Researcher: The target is the Suppressor of forked domain-containing protein from Hexapoda, with this sequence: MTEERLHIDWGNDKLYRTQKLVEKNPYDLESWSLLLREAQTKHISEVRALYEHLIGIFPNASRYWRIYIEHEVNMLADEIQKL

The starting antibody Fv is: VH: QVQLQESGPGLVKPSETLSLTCTVSGGPLKTRINYWGWIRQPPGKGLEWIGSIDYKEITYYNPSLKSRVTISVDTSKNQFSLKMNSMTAADTAVYYCARLQLGISDDENDNLYLMIAYWGQGTLVTVSS VL: QSALTQPPSVSGAPGQRVAISCTGSSANIGAGYDVHWYQQLPRTAPKLLIYGNDKRLSGVPDRFSGSQSGTSASLVITGLQPEDEADYFCQSQEGSLTIQVFGTGTKVTVL

Computed backbone of the complex, before any changes:
């Protein structure tokens, strides 16, 4: 567990508490599921550190790699549409 | 928004070393899913991958070019670089820097792949006496 | 240099269907490594169009589709439009992530 906390603007007290749960117990998979569902609604730049932390803990979990990878690809398309 | 910009000389004399730098903005250089690479395209011709570097700074080179290519990273400047020795007229091309993004195949094997999500604008390098 | 083989050119009238083949070997596409496709408009850098054999990047028109079978892949453009006139390149890999391999390129001409 890193000494520095992740700084994500969830805008929701439940999600801040949920993040504290995974910081305390990195293997709390239900709490991770909730955070990851919400993370996918945010801009990748706001949540990249969360994904990097997650795959640092679970480097062999292909599902988590897919969530991270797909969010980066979706952001590429969104930037193209905006321009 | 991630952006890539090549910089370096547009003219290189035969037998000399090409040195190009790519400046990355709008995103971190070192993440586990991003590789950084160089691709070139002779005028009117196809694309050729030169090489890549991963977040651990492990390098991967096109076997046909490996003996004269070096790719490196300067994290303090958020840059990566290409050096290519012994340039000839055949090396005249547009040189692109690129972000190669890691992906996972849909099949049961979970094969990993690299796709080129972001390309620089390209810089023409002419090798001429 | 190792390359994936593409036809040098294909052409079609507006509204027609064109297909671009990408033929590899047992070392790349035949080993199960996915194919990605790039569109290069005149005097511009290439851009990613299709990845993972058949996934369109968001914003790419659905008239573009990709497929893979055996040692080959294909990009199909239905309802061909004048703005589709460009060069198209496929890409795969060898040795897992060790070597990136591009196709020879195909010029699509809209008649």
């Amino acid at each position: 567990m890193t000494e520095e906390r992740l700084h994500i603007d969830w805008g929701n007290d439940k999600l801040y508490r949920t993040q504290k749960l995974v910081e305390k117990n990195p293997y709390d998979l239900e709490s991770w599921s909730l955070l990851l569902r919400e993370a996918q609604t945010k801009h990748i730049s706001e949540v990249r550190a969360l994904y990097e932390h997650l795959i640092g803990i679970f480097p062999n979990a292909s599902r988590y790699w897919r969530i991270y990878i797909e969010h980066e690809v979706n952001m590429l398309a969104d930037e193209i549409q905006k321009l | 928004q991630v952006q890539l910009q090549e910089s370096g000389p547009g003219l290189v004399k035969p037998s000399e070393t090409l040195s190009l730098t790519c400046t990355v903005s709008g995103g971190p250089l070192k993440t586990r899913i991003n590789y950084w690479g160089w691709i070139r395209q002779p005028p009117g011709k196809g694309l050729e991958w030169i090489g890549s570097i991963d977040y651990k700074e492990i390098t991967y080179y096109n076997p046909s070019l490996k003996s004269r290519v070096t790719i490196s990273v300067d994290t303090s400047k958020n840059q990566f670089s290409l050096k290519m020795n012994s340039m000839t007229a055949a090396d005249t091309a547009v040189y692109y820097c690129a972000r190669l993004q890691l992906g996972i195949s849909d099949d049961e094997n979970d094969n990993l792949y690299l796709m080129i999500a972001y390309w620089g604008q390209g810089t023409l390098v002419t090798v001429s006496s | 240099q190792s390359a994936l083989t593409q036809p040098p050119s294909v052409s079609g009238a507006p509204g027609q269907r064109v297909a671009i083949s990408c033929t590899g070997s047992s070392a790349n596409i035949g080993a199960g490594y996915d194919v990605h496709w790039y569109q290069q408009l005149p005097r511009t850098a290439p851009k990613l169009l299709i990845y993972g054999n058949d996934k369109r990047l968001s914003g790419v028109p659905d008239r573009f589709s990709g497929s893979q079978s055996g040692t080959s892949a294909s990009l199909v453009i239905t309802g061909l439009q004048p703005e589709d006139e460009a060069d198209y390149f496929c890409q795969s890999q060898e040795g897992s992530l060790t070597i990136q391999v591009f196709g020879t390129g195909t010029k699509v001409t809209v008649l």

Modeller: All structures and binding effects here are model predictions, and experiments might show something different.

Researcher: Numbering each chain sequentially, does heavy T31V in CDR-H1 bring stronger predicted binding than the starting template?

Modeller: No, predicted binding about matches it. Threonine and valine are similar in size, and both only graze target R48, E52 and Y68, so the hydroxyl seems to contribute little. The template stays.

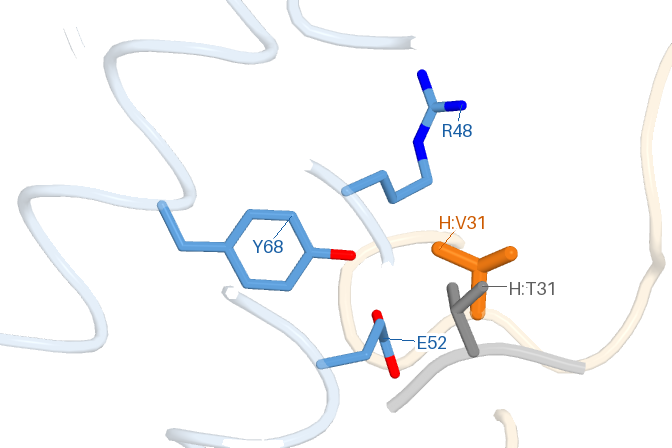
Heavy T31V beside target R48, E52 and Y68, with the old side chain gray, the new one orange and the target's residues blue. Each close-up shows one of several predicted models, with close polar atoms joined by dashes; a bond that most other predictions lack is treated as absent in the text.

Researcher: Is the variant with heavy R32N, S105E and A117L predicted to be the better binder?

Modeller: No, predicted worse. In the template, heavy R32 forms a salt bridge with target E52 and lies against I55 and W65, heavy S105 makes a backbone hydrogen bond to target R66, and heavy A117 touches target L76. The variant has no reliable placement, and no single replacement can be blamed.

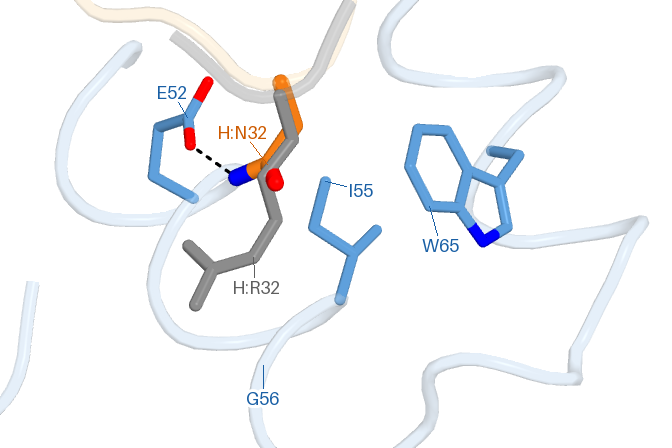
Heavy R32N with target E52, I55, G56 and W65.

Researcher: Do heavy G103F, light Y51D and light L57H make a better binder in the model?

Modeller: No, a far worse one, whose position is uncertain. Light Y51 and L57 normally cover target V73, L76 and A77, a nonpolar helical surface that may suit an aspartate poorly. Phenylalanine could also crowd CDR-H3, where glycine just brushes target I69.

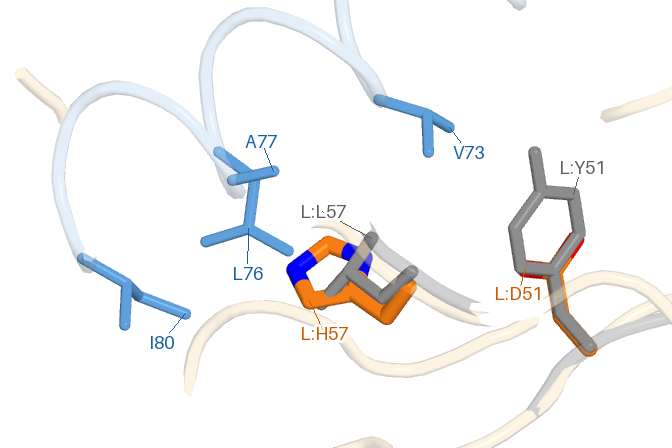
Light L57H and Y51D, laid onto the earlier design's pose, with target V73, L76, A77 and I80.

Researcher: Is the light K55Y variant expected to bind more strongly than the template?

Modeller: No, about equally. Neither side chain at this CDR-L2 position keeps contact with the target, which probably explains the indifference.

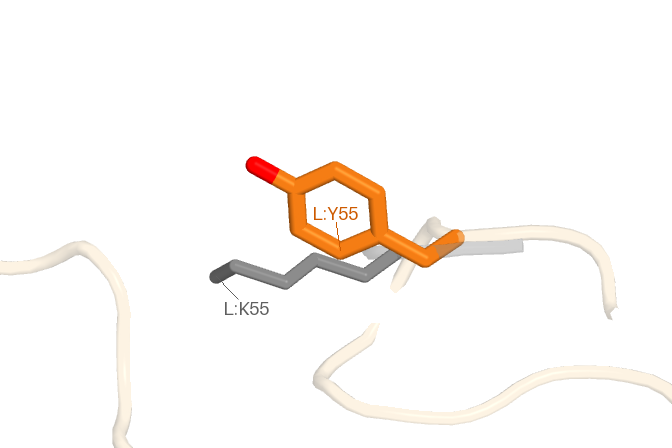
Light K55Y, with no target residue close enough to be drawn.

Researcher: Do heavy R32I, heavy Q101N and light S58Y strengthen predicted binding?

Modeller: No, it stays about level. Heavy I32 gives up the salt bridge to target E52 but keeps the backbone hydrogen bond and the packing against I55 and W65. Heavy N101 only skims target L76, while light Y58 settles against target A77 and Q81. Gains and losses may cancel, but the salt bridge looks dispensable in this combination.

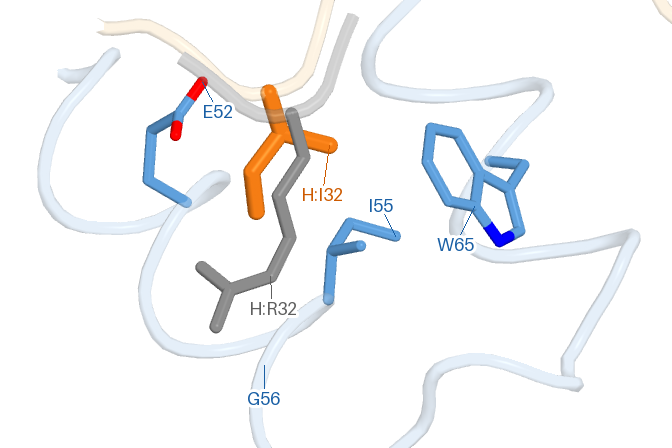
Heavy R32I with target E52, I55, G56 and W65.

Researcher: Are heavy R99A, S105W and D106E together predicted to be better?

Modeller: No, far worse, with no dependable binding geometry. In the template, heavy R99 is near target E72, while heavy S105 and D106 hold target R66 through a backbone hydrogen bond and a salt bridge. Extra bulk and a longer acid might disturb that arrangement, though the effects can't be separated.

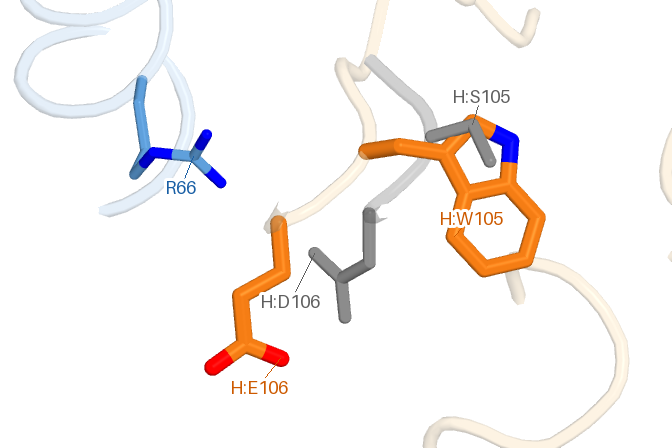
Heavy S105W and D106E with target R66.

Researcher: Does heavy Y118N improve the modelled binder?

Modeller: Yes, it does, and it becomes the template. Tyrosine rests on target L76, which asparagine hardly reaches. The gains appear in CDR-H1: heavy T31 meets target E52, and heavy I33 adds a backbone hydrogen bond to E52 and packing against I69, although heavy R32 leaves target W65. The smaller residue may let the antibody seat differently.

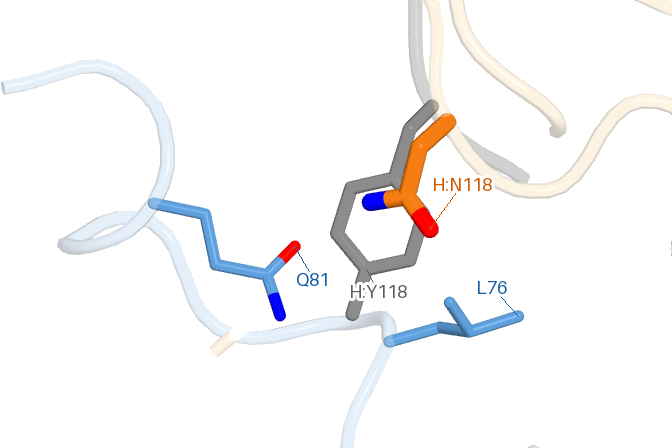
Heavy Y118N with target L76 and Q81.

Researcher: Is heavy I104D a stronger binder by prediction?

Modeller: No, far weaker, and it can't be placed with confidence. This CDR-H3 isoleucine nestles among target S62, W65, R66 and I69. Aspartate might look like a partner for R66, but it probably sacrifices hydrophobic packing and puts a charge where shedding water is costly.

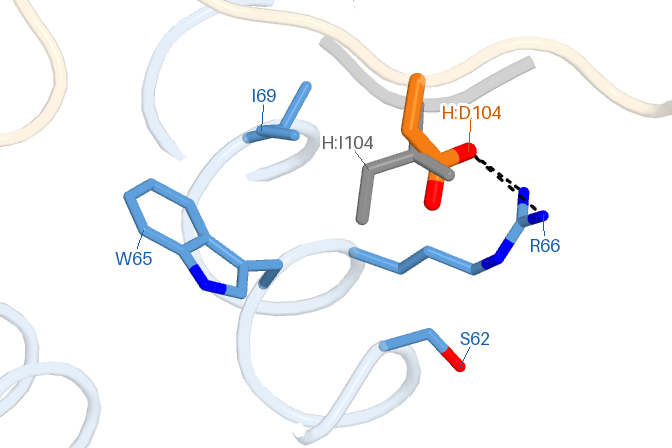
Heavy I104D with target S62, W65, R66 and I69.

Researcher: Does heavy L102V bring stronger computed binding?

Modeller: Yes, it does, and valine is carried forward. Like leucine, it touches target W65. Heavy L112 now joins it there as heavy I104 leaves that ring, and heavy D110 closes against target S62. The shorter side chain may allow the loop to repack.

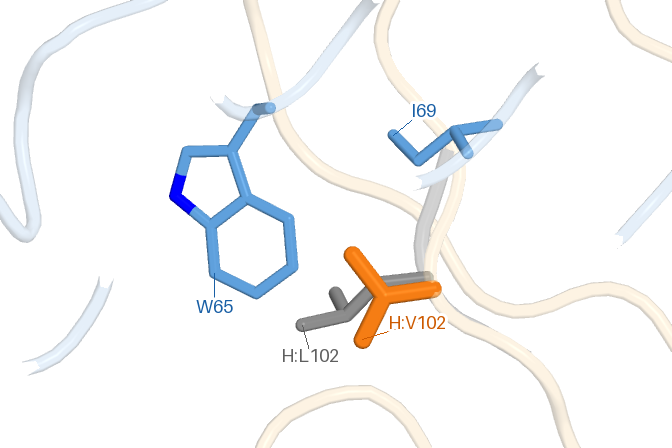
Heavy L102V with target W65 and I69.

Researcher: Is the variant with heavy D110G, N111G and N118Y predicted to be better?

Modeller: No, far worse. Glycine at heavy 110 loses the hydrogen bond to target S62 and the salt bridge to R66, while heavy 111 has no lasting contact either way. Adjacent glycines may also loosen the loop. The restored tyrosine reaches target L76 and hydrogen-bonds to E79, yet that doesn't rescue the combination.

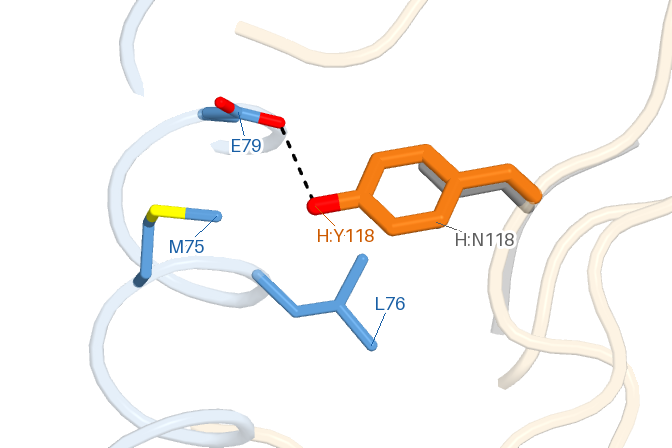
Heavy N118Y with target M75, L76 and E79.

Researcher: Do heavy Q101L, V102K and N111E make a better predicted binder?

Modeller: Yes, and all three enter the template. Heavy L101 lies against target E72, which glutamine only brushed. Heavy K102 keeps contact with target W65, plausibly through its hydrocarbon stem, and heavy E111 stays off the target. Heavy I104 returns to W65 in place of heavy L112, and heavy R99 gains a salt bridge to target E72, despite nearing the positive target R48. The credit belongs to the set.

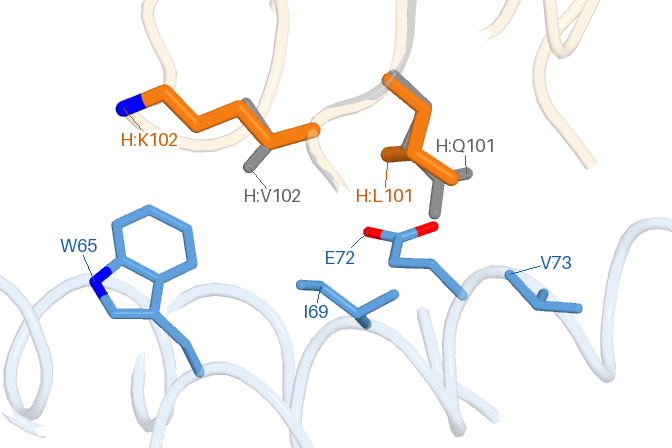
Heavy Q101L and V102K with target W65, I69, E72 and V73.

Researcher: Is the variant with heavy I33V, heavy S105D and light L57F expected to be stronger?

Modeller: No, far weaker. Heavy V33 keeps target W65 and Y68 but loses I69 and the backbone hydrogen bond to E52. Heavy D105 loses the backbone bond to target R66, despite its complementary charge. Light F57 stays on target L76, trading I80 for V73 and A77. The lost hydrogen bonds are plausible causes, though neither is isolated.

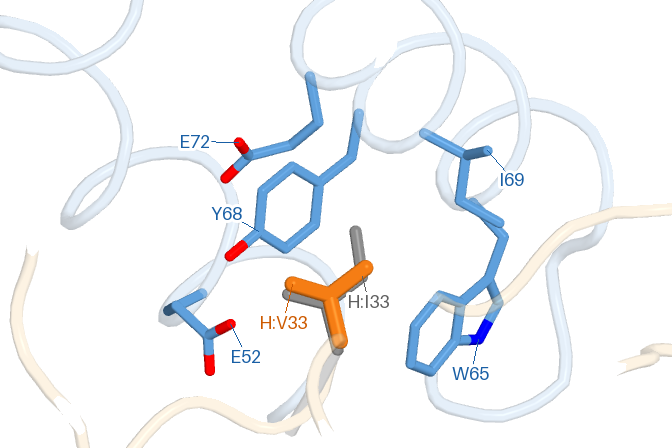
Heavy I33V with target E52, W65, Y68, I69 and E72.

Researcher: Does light S58N strengthen modelled binding?

Modeller: No, it about matches the template. Asparagine sits closer against target A77 than serine does, but this small peripheral contact seems to add little.

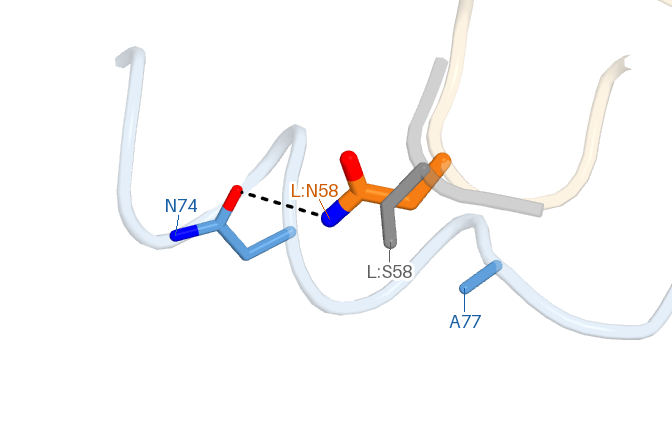
Light S58N with target N74 and A77.

Researcher: Is heavy R99K predicted to be the better binder?

Modeller: No, comparable, so arginine stays. Lysine loses the salt bridge to target E72 but also avoids the close approach to target R48. Lost attraction and relieved repulsion may balance.

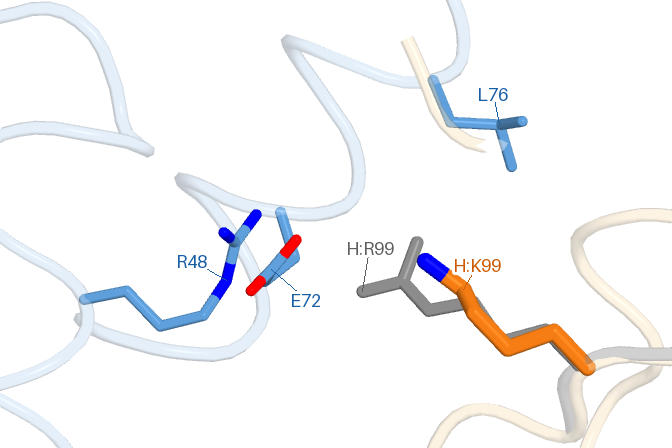
Heavy R99K with target R48, E72 and L76.

Researcher: Do heavy T31I, R99T and D110P improve the binder in the model?

Modeller: No, they make it worse. Heavy I31 touches target E52 as threonine does. Heavy T99 loses target E72, and heavy P110 leans on target S62 without aspartate's hydrogen bond there or its salt bridge to R66. Removing polar contacts at both sites may be the cost.

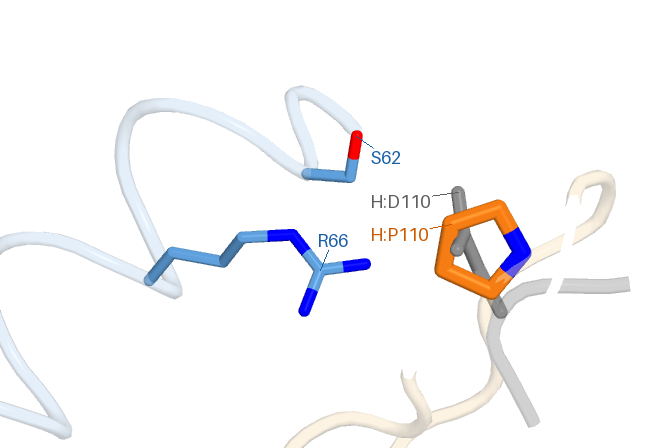
Heavy D110P with target S62 and R66.

Researcher: Is heavy R99W computed to be stronger than the template?

Modeller: No, far weaker. Tryptophan only skims target E72 and L76, and the salt bridge goes. So do heavy I33's backbone bond to target E52 and heavy A117's contact with target L76. Since lysine loses that bridge harmlessly, the likelier problem is the bulky ring or the missing positive charge.

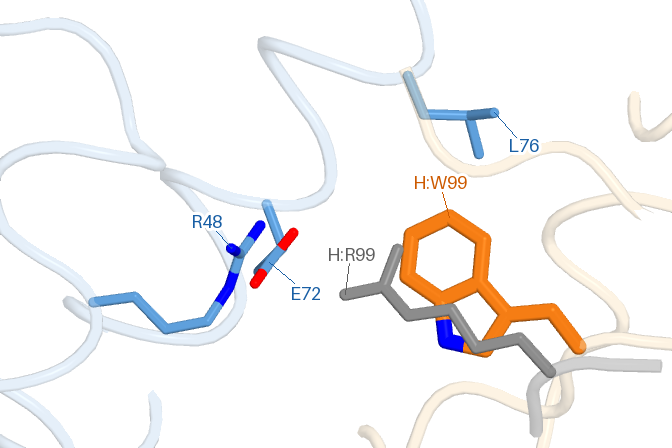
Heavy R99W with target R48, E72 and L76.

Researcher: Do heavy G26A, heavy D110S and light Y51H bring stronger predicted binding?

Modeller: Yes, and they are kept. Heavy A26, like glycine, only grazes target R48. Heavy S110 gives up its bond to target S62 and swaps the salt bridge to R66 for a hydrogen bond. Light H51 preserves tyrosine's contact with target V73, and heavy L112 replaces heavy I104 on target W65. These contacts don't clearly explain the gain.

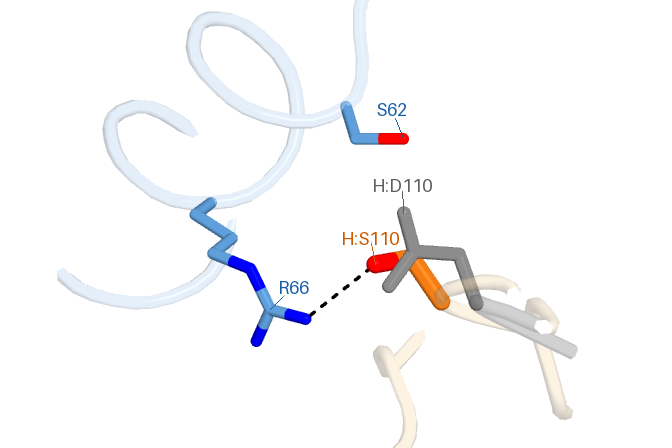
Heavy D110S with target S62 and R66.

Researcher: Which design is best overall?

Modeller: This last template, predicted to bind far better than the start, with a confidently modelled interface. It carries heavy G26A, Q101L, L102K, D110S, N111E and Y118N, plus light Y51H: VH: QVQLQESGPGLVKPSETLSLTCTVSAGPLKTRINYWGWIRQPPGKGLEWIGSIDYKEITYYNPSLKSRVTISVDTSKNQFSLKMNSMTAADTAVYYCARLLKGISDDENSELYLMIANWGQGTLVTVSS VL: QSALTQPPSVSGAPGQRVAISCTGSSANIGAGYDVHWYQQLPRTAPKLLIHGNDKRLSGVPDRFSGSQSGTSASLVITGLQPEDEADYFCQSQEGSLTIQVFGTGTKVTVL

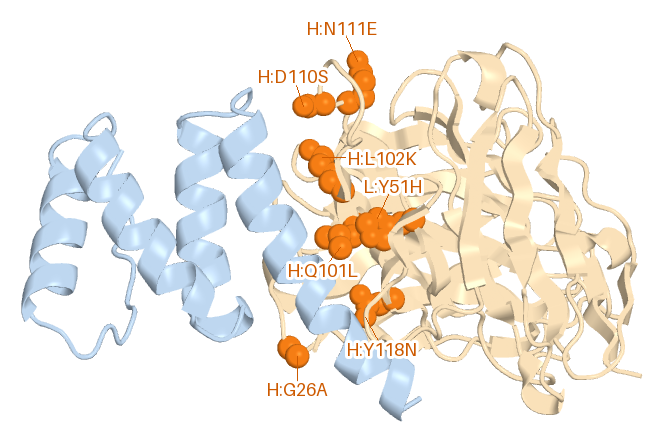
The whole final complex, with the target pale blue, the binder pale orange and side chains that differ from the start as orange spheres.

Researcher: What does this target want from a binder?

Modeller: The predictions favor hydrophobic cover across target W65, Y68 and I69, shared by isoleucines at heavy 33 and 104 and leucine at heavy 112. Valine or a lysine stem at heavy 102 also suits W65. Around this patch, the favored designs keep backbone hydrogen bonds from heavy 32 and 33 to target E52, and surround target R66 with heavy S105, D106 and a hydrogen-bonding residue at heavy 110, which needn't be charged.

Near target E72, arginine or lysine works at heavy 99, and leucine fits at heavy 101. Target V73 accepts tyrosine or histidine at light 51, while heavy A117 and light L57 cover target L76. Asparagine is favored over tyrosine at heavy 118, despite touching less.

The clearest things to avoid are aspartate at heavy 104 and tryptophan at heavy 99. Acidic or bulky residues at heavy 105, and glycine or proline at heavy 110, are suspect too, though they appear only in combinations.